Engineer: How does a helical minibinder grip a site made of loops, where hydrophobic side chains lie among exposed backbone groups and charges of both signs? The target is a DUF1540 domain-containing protein.

Target sequence: MQLPMITKCAVDACAYNREKACHAPAITVGDTGAMVAHCDTFHVAPMKGGNPAETGRVGACKVSDCSHNENLTCHAQGITVGFQSNGVDCLTYKARR

Starting binder: MEELLKELGLSEADVYKIAAWAEEYIIKEKGFEYLVGKVDPNDEELLDAIFEYIKEKDPKYKDKKLIKKLLRAIIKEFLQ

Here is the predicted structure of the unmutated complex.
């Protein structure tokens, strides 16, 4: 199973966003705390970053209660990122039962 | 890079995890403009600092010499 791609990101303000896609080589999720699937890689800058030719993957996720998380690694087929109540979040987060 | 991963007992997943944390550290310490430019894979002081940050995030990455070797490869492939 390959690492999940970021298939869509609605956050146009991010320096890595190009045409609703994330071009960071890899992102991290959840470094701000438990139960918050915040995209830690979100960054506003006056210039664009990342590789314009390729979209990125999830490198690490600390959201241990997400059903897709195993050993700090995401096993979803892909994720989407967008705005939620606390900022820029992974929208694919799903609490395990 | 594949042979290096075998030597370290690591997988492609470790590459992306380390790359993400390396980028995060570089932005924090040097700024986003520096990261967008040409990151020097031979800046030993920077590599030392990134290694310490990565080890703090996940202690399984504790072999400084081997992790720095991987960091140089990551910088060359992803941040050049």
């Amino acid at each position: 199973m390959q690492l999940p791609m970021i298939t869509k990101c609605a956050v146009d303000a991010c320096a890595y966003n190009r045409e609703k896609a994330c071009h960071a080589p890899a992102i991290t999720v959840g470094d701000t705390g438990a139960m918050v699937a915040h995209c830690d890689t979100f960054h506003v800058a006056p210039m664009k970053g990342g590789n314009p030719a390729e979209t990125g993957r999830v490198g690490a996720c600390k959201v241990s209660d997400c059903s897709h998380n195993e050993n700090l690694t995401c096993h979803a087929q892909g994720i989407t990122v967008g705005f939620q109540s606390n900022g820029v979040d992974c929208l694919t987060y799903k609490a395990r039962r | 890079m594949e042979e290096l991963l075998k030597e370290l007992g690591l997988s492609e997943a470790d590459v992306y995890k380390i790359a993400a944390w390396a980028e995060e550290y570089i932005i924090k310490e040097k700024g986003f403009e520096y990261l967008v430019g040409k990151v020097d894979p031979n800046d030993e002081e920077l590599l030392d600092a990134i290694f310490e940050y990565i080890k703090e995030k996940d202690p399984k990455y504790k072999d400084k010499k081997l992790i720095k070797k991987l960091l140089r490869a990551i910088i060359k492939e992803f941040l050049q």

Analyst: It has to cover the greasy patches while leaving polar groups with partners. All structures and binding effects here are computed predictions, not laboratory measurements. Binder helix 2 lies across target L3, P25, A26, I27, G59 and A60, while helix 3 meets the patch around target H43 and M47. Each variant is compared with the template, the best design so far. Residues are the binder's unless marked as the target's.

Engineer: A13 touches target L3, F32 nestles among target A15, Y16, H43, A45 and M47 to G49, and K57 pairs with target D31 near target K62. Tell me whether A13→L + F32→Y + K57→Q gains or loses predicted affinity.

Analyst: It gains predicted affinity and becomes the template. L13 also reaches target M1 and P4, and Y32 hydrogen-bonds to the backbone of target M47 and G49. Q57 sheds both the salt bridge and the like-charge neighbour. Any of these could contribute.

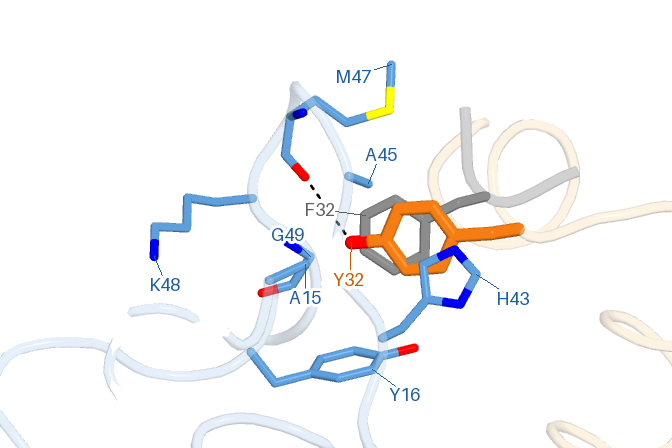
F32→Y, with the old side chain gray, the new one orange and target residues, including H43, M47 and G49, blue. Dashes in these pictures mark polar contacts in a single prediction; the description keeps to bonds found in a majority of the models.

Engineer: W21, on helix 2, rests against target A60 and L72. True or false: W21→F strengthens predicted binding.

Analyst: True, predicted binding improves, and F21 is carried forward. It keeps target A60 and leaves target L72, while L13 picks up target T73. The smaller ring may let the helix settle more comfortably.

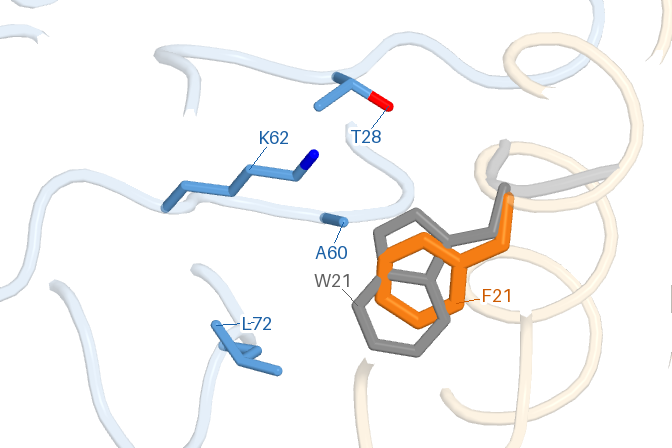
W21→F beside target T28, A60, K62 and L72.

Engineer: E23 on helix 2 and F78 on helix 5 contact target P25, and loop residue D58 grazes target N71 and L72. Does E23→R + D58→I + F78→L make a better predicted binder?

Analyst: No, a worse one. R23 hydrogen-bonds to the backbone of target A26, I58 meets target L72, and L78 keeps target P25. However, K17 stops lying against target G59 and L72, which may outweigh the new contacts.

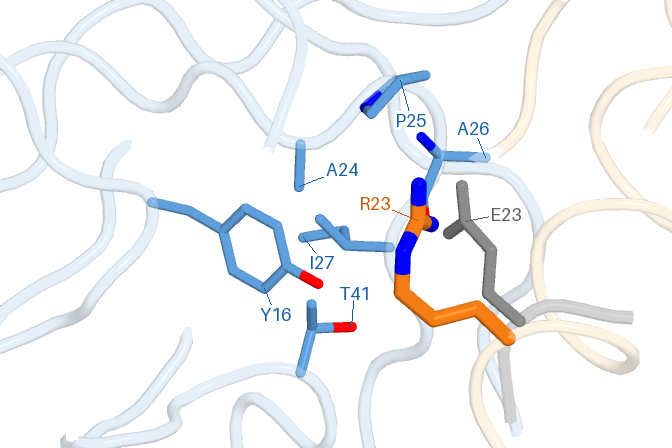
E23→R near target P25 and A26.

Engineer: On helix 2, E12 touches target L3, and L13 covers target M1, L3, P4 and T73. K17 lies along target G59 and L72, hydrogen-bonding to target N71 and T73. Is E12→M + L13→Y + K17→R expected to bring stronger binding than the template's?

Analyst: No, predicted binding weakens greatly. M12 has no stable contact, and Y13 keeps only target L3. R17 retains target T73 but moves its backbone bonding to target G59 and L72. Tyrosine may fit this patch poorly, though its effect isn't isolated.

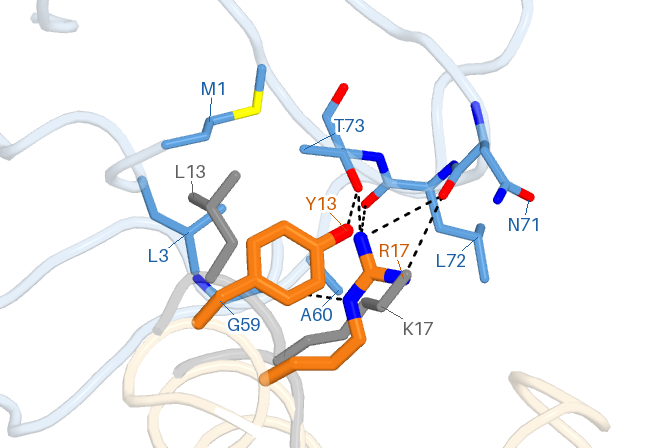
K17→R + L13→Y with target L3, G59, L72 and T73.

Engineer: K17 has those same contacts, Y32 bonds to the backbone of target M47 and G49, and Q57 skims target K62 and L72. Is K17→W + Y32→N + Q57→S predicted to bind worse than the template?

Analyst: Yes, far worse. W17 rests on target A60 without lysine's hydrogen bonds, N32 touches only target P46, and S57 stays marginal. Disrupting two separate attachment points probably explains the drop.

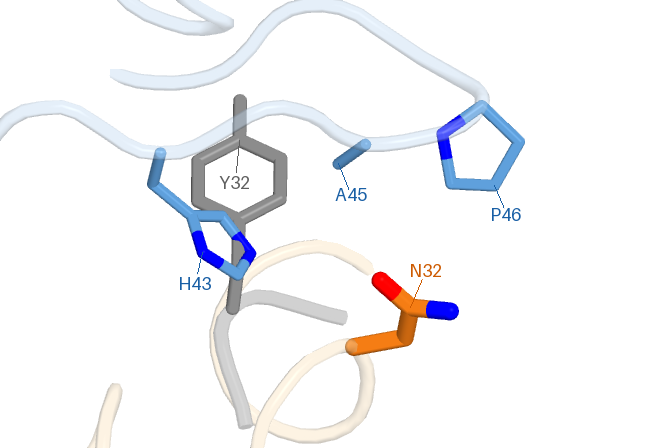
Y32→N near target H43, A45 and P46, with the old binder laid onto the new pose.

Engineer: K17 and Y32 hold those two points, and E23 leans on target P25. Which direction does predicted affinity move with K17→T + E23→V + Y32→M?

Analyst: Essentially nowhere, so the template stays. The pose shifts: T17 bonds to the backbone of target G59, M32 contacts target H43 and V44, and V23 makes little contact. Fresh packing of A20 on target I27, and of F21 and E24 on target T28, may offset the losses.

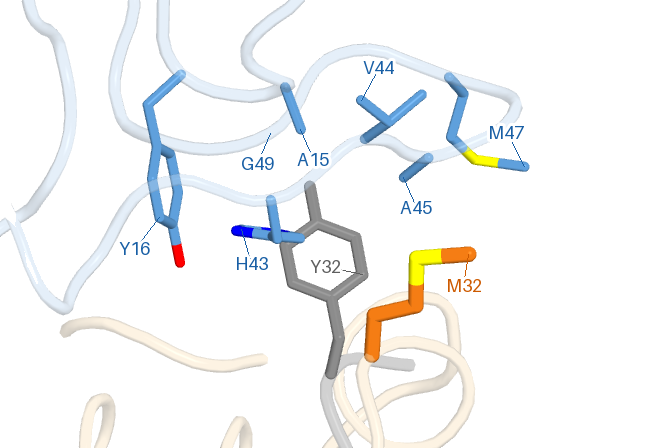
Y32→M among target Y16, H43, V44 and M47.

Engineer: E23 still touches target P25, I27 on helix 2 brushes target Y16, and Y32 has its backbone bonds. Tell me whether E23→I + I27→G + Y32→F gains or loses predicted affinity.

Analyst: It gains, and this becomes the template. I23 contacts target P25, G27 just reaches target H43, and F32 packs against target M47 to G49 in place of tyrosine's hydrogen bonds. A20 gains target I27, while F21 and E24 engage target T28. Isoleucine plausibly suits the nonpolar proline ring, and glycine may allow a closer approach.

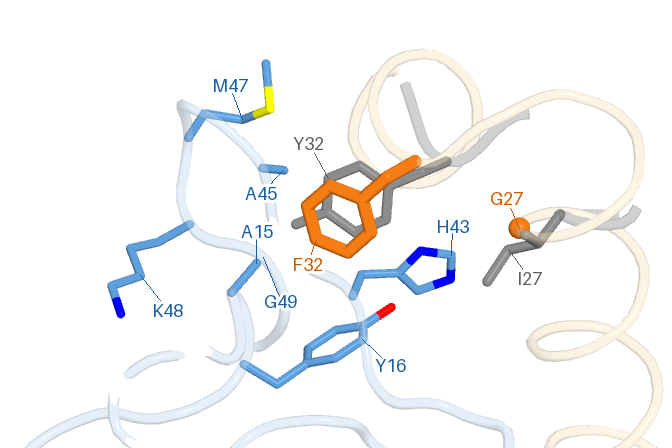
Y32→F + I27→G with target Y16, H43, M47, K48 and G49.

Engineer: E24, on helix 2, hydrogen-bonds to target T28 and forms a salt bridge with target K62, despite lying against the acidic target D40. True or false: E24→D strengthens predicted binding.

Analyst: False; predicted binding gets weaker. D24 keeps the hydrogen bond and the like-charge neighbour but loses the salt bridge, and F21 and F32 lose some packing. One methylene shorter, aspartate seems to bear the repulsion without reaching the compensating charge.

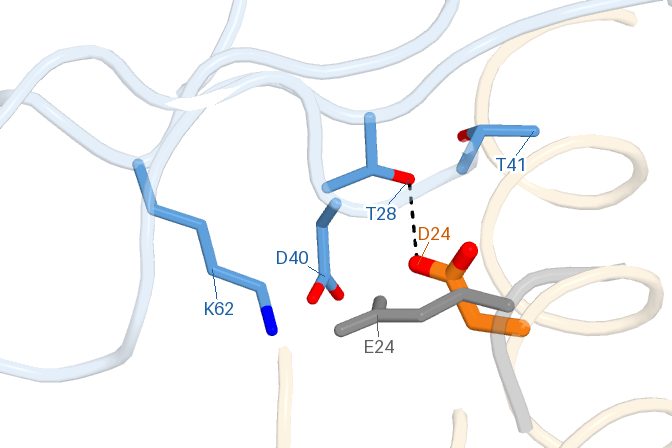
E24→D beside target T28, D40 and K62.

Engineer: L13 covers target M1 and L3, I23 meets target P25, and E24 pairs with target K62. Does L13→A + I23→T + E24→D make a better predicted binder?

Analyst: No, a much worse one. A13 keeps only target L3, T23 leaves target P25, and D24 again lacks the salt bridge. Reduced hydrophobic coverage probably adds to aspartate's cost, despite a new salt bridge from K28 to target D40.

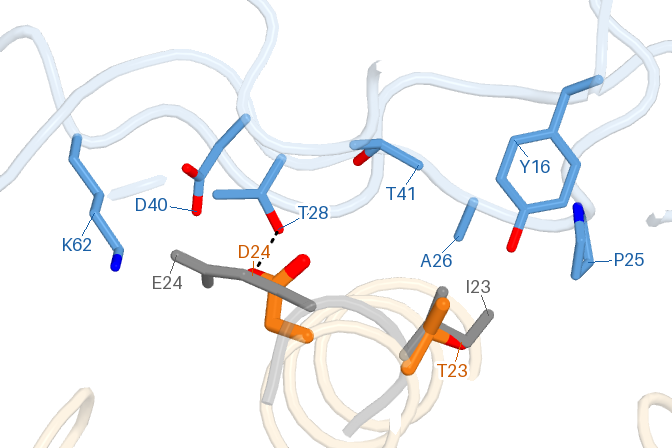
E24→D + I23→T with target P25, T28, D40 and K62.

Engineer: K17 bonds to the backbone of target N71, A20 sits against target A26, I27 and G59, and L35 on helix 3 grazes target Y16. Does K17→L + A20→G + L35→I bring stronger modelled binding?

Analyst: No, it weakens. L17 contacts target G59, A60 and L72, but its side chain cannot hydrogen-bond. G20 trades alanine's packing for a backbone bond to target T28, and I35 remains peripheral. Losing the amine or the methyl could be responsible.

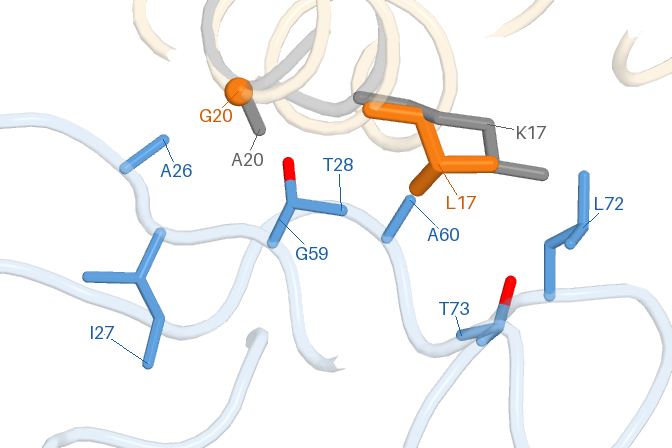
K17→L + A20→G near target A26, T28, G59 and L72.

Engineer: L13 touches target M1 and L3, Y25 on helix 2 has no lasting contact, and D58 rests on target L72. Is L13→A + Y25→E + D58→L predicted to bind worse than the template?

Analyst: Yes, worse. A13 loses target M1, E25 stays out of contact, and L58 hardly reaches target L72. Helix 2 also loses contacts at target I27 and T28, suggesting a looser fit.

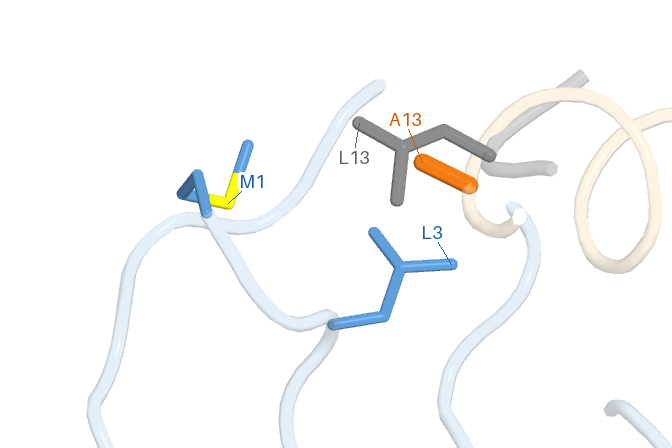
L13→A beside target M1 and L3.

Engineer: A20, midway along helix 2, tucks its methyl against target A26, I27 and G59. Which direction does predicted affinity move with A20→L?

Analyst: Sharply downward. No reliable bound arrangement emerges, so there are no new contacts to describe. The likely reason is that leucine cannot fit where the helix lies so close to the target's backbone.

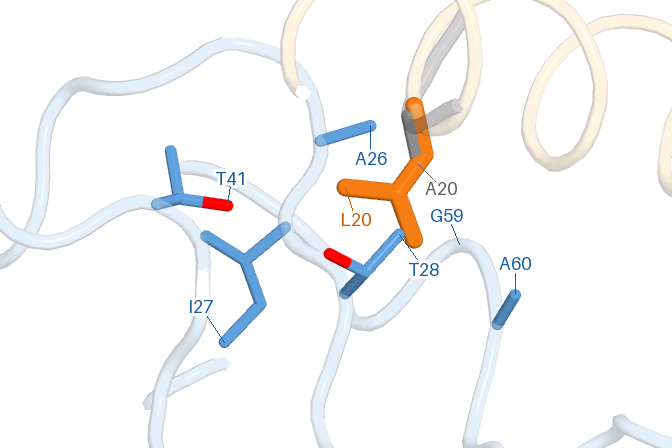
A20→L laid onto the earlier design's pose, near target A26, I27, T28 and G59.

Engineer: K6 on helix 1 and L47 on helix 4 make no stable target contact, while L13 covers target M1 and L3. Tell me whether K6→R + L13→V + L47→I gains or loses predicted affinity.

Analyst: It gains, and all three replacements enter the template. V13 touches only target L3, and R6 and I47 remain off the interface. A20 gains a backbone hydrogen bond to target T28, while E24 exchanges its bond there for packing. These contacts don't clearly explain the gain.

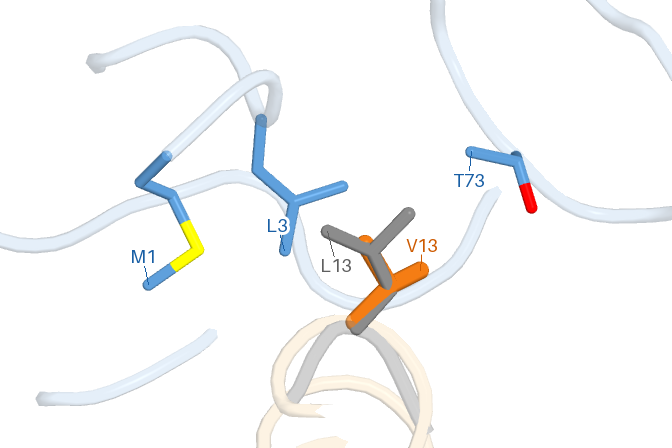
L13→V with target M1, L3 and T73.

Engineer: K17 bonds to target N71 and T73, A19 on helix 2 brushes target A26, and Q57 skims target K62 and L72. True or false: K17→E + A19→S + Q57→M strengthens predicted binding.

Analyst: False; it gets far weaker, and the binder cannot be placed with confidence. Glutamate is the main suspect, since it cannot donate a hydrogen bond to a backbone carbonyl as lysine can, but the other replacements may contribute.

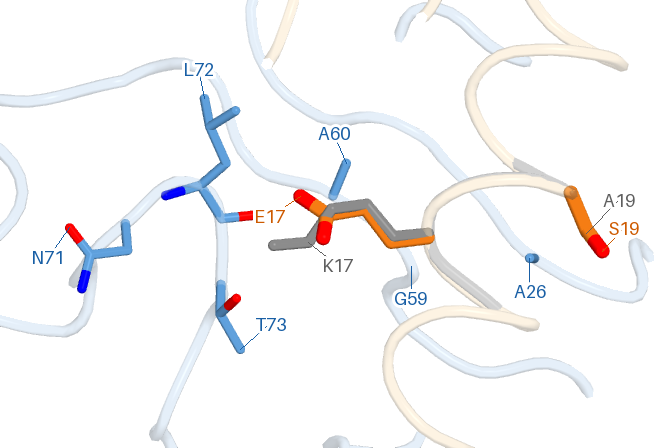
K17→E + A19→S laid onto the earlier design's pose, near target A26, N71 and T73.

Engineer: Loop residue S11 and K30 on helix 2 lack steady contacts, and D58 leans on target L72. Does S11→E + K30→V + D58→N make a better predicted binder?

Analyst: No, a far worse one. E11 and V30 stay out of contact, N58 only grazes target L72, and E33 loses target M47. Such small contact changes don't account for so large a drop.

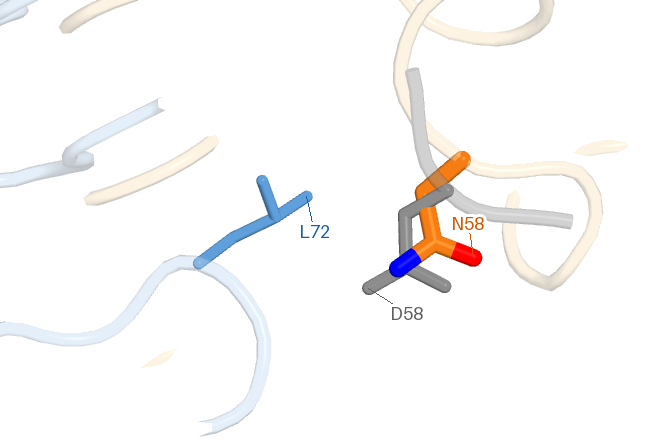
D58→N beside target L72.

Engineer: V13 touches target L3, A20 fits against target A26, I27 and G59, and K28 on helix 2 forms salt bridges with target D31 and D40. Does V13→I + A20→M + K28→M bring stronger predicted binding?

Analyst: No, it weakens severely, leaving no trustworthy pose. Methionine probably crowds position 20, as leucine seems to, and at position 28 it offers the target's acids no counter-charge.

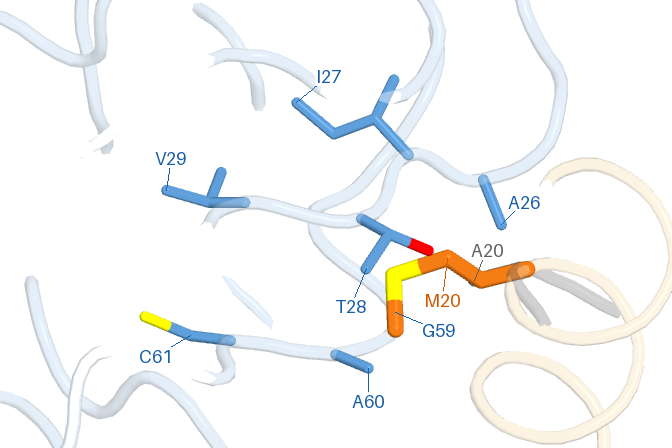
A20→M laid onto the earlier design's pose, among target A26, I27, T28 and G59.

Engineer: A20 occupies that same spot, E24 pairs with target K62, and Q57 lightly touches target K62 and L72. Is A20→I + E24→S + Q57→W expected to bind worse than the template?

Analyst: Yes, much worse, and the complex is too uncertain to read. Bulk at position 20 is again a plausible cause, and serine cannot supply glutamate's salt bridge. Tryptophan's share is unknown.

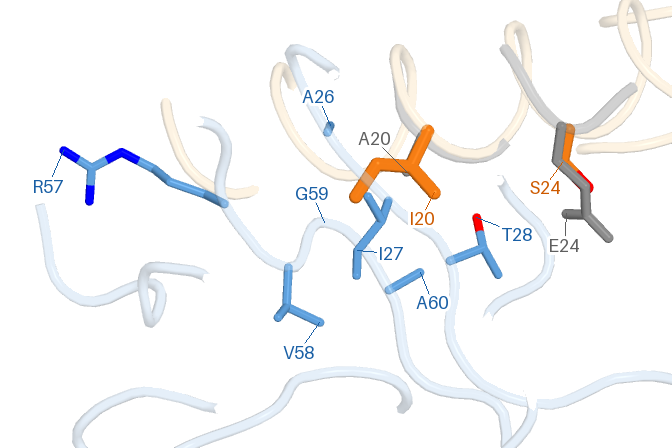
A20→I + E24→S laid onto the earlier design's pose, near target A26, I27, T28 and G59.

Engineer: G27 only just reaches target H43. Which direction does predicted affinity move with G27→A?

Analyst: Downward. A27 makes the same faint contact, but F32 loses target K48 and G49. Although alanine usually stabilizes a helix better than glycine, its methyl may nudge the nearby phenylalanine out of position.

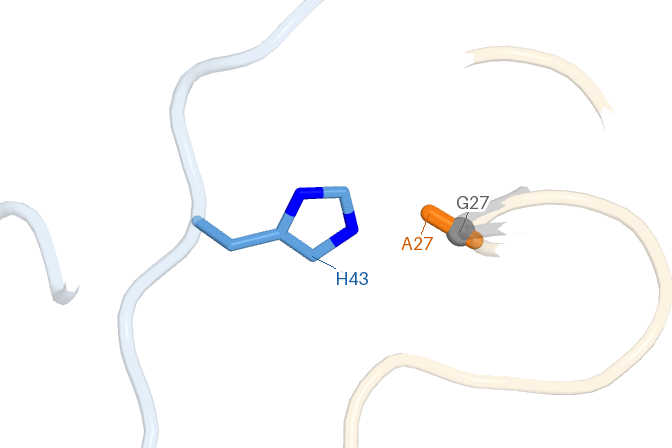
G27→A beside target H43.

Engineer: E56, on helix 4, has no persistent target contact. Tell me whether E56→K gains or loses predicted affinity.

Analyst: Neither; predicted affinity is about unchanged, and the template stays. K56 finds no partner either, which is probably why the charge reversal matters so little.

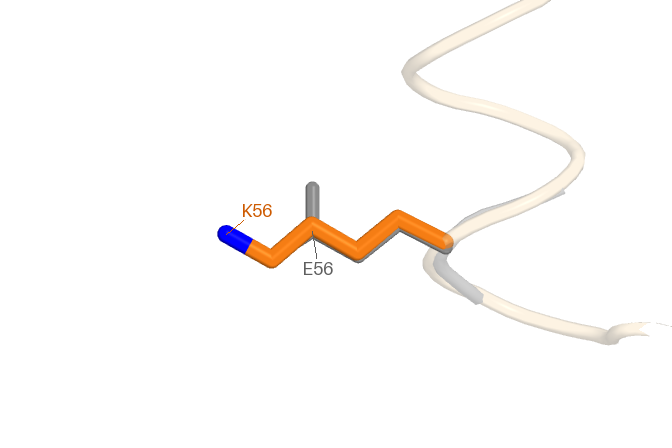
E56→K, with no target residue close enough to be drawn.

Engineer: Which design comes out best overall?

Analyst: The template carrying K6→R + A13→V + W21→F + E23→I + I27→G + L47→I + K57→Q relative to the start. It is predicted to bind far better than the starting binder, with a confidently modelled interface.

Final binder: MEELLRELGLSEVDVYKIAAFAIEYIGKEKGFEYLVGKVDPNDEELIDAIFEYIKEQDPKYKDKKLIKKLLRAIIKEFLQ

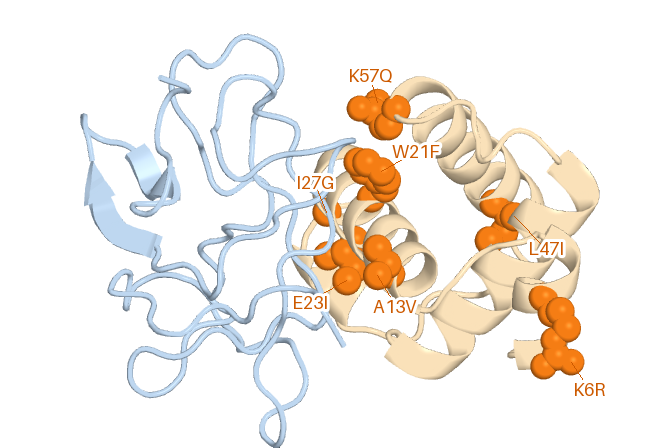
The final complex, with the target pale blue, the binder pale orange and side chains that differ from the start as orange spheres.

Engineer: What does this target want from a binder?

Analyst: The predictions favor a helix 2 that lies close against the target's loops, with alanine at 20 and glycine at 27. Around these they favor moderate hydrophobic groups: valine or leucine at 13 on target L3, phenylalanine over tryptophan at 21 on target A60, and isoleucine at 23 on target P25. The choices at 13 and 23 rest on combined replacements only. Binder Y16, never varied, covers target M1, L3 and R57. On helix 3, an aromatic ring at 32 fills the patch around target Y16, H43 and M47.

The favored polar residues have long reach: K17 to target T73 and the backbone of target N71, E24 to target K62, and K28 to target D31 and D40. Threonine at 17 and methionine at 32 are tolerated together in a shifted pose.

Above all, the predictions argue against bulk at 20. They also disfavor shortening E24 or adding even a methyl at 27. Every variant that replaces D58, or puts an acidic or large hydrophobic residue at 17, fares worse too, though always alongside other replacements.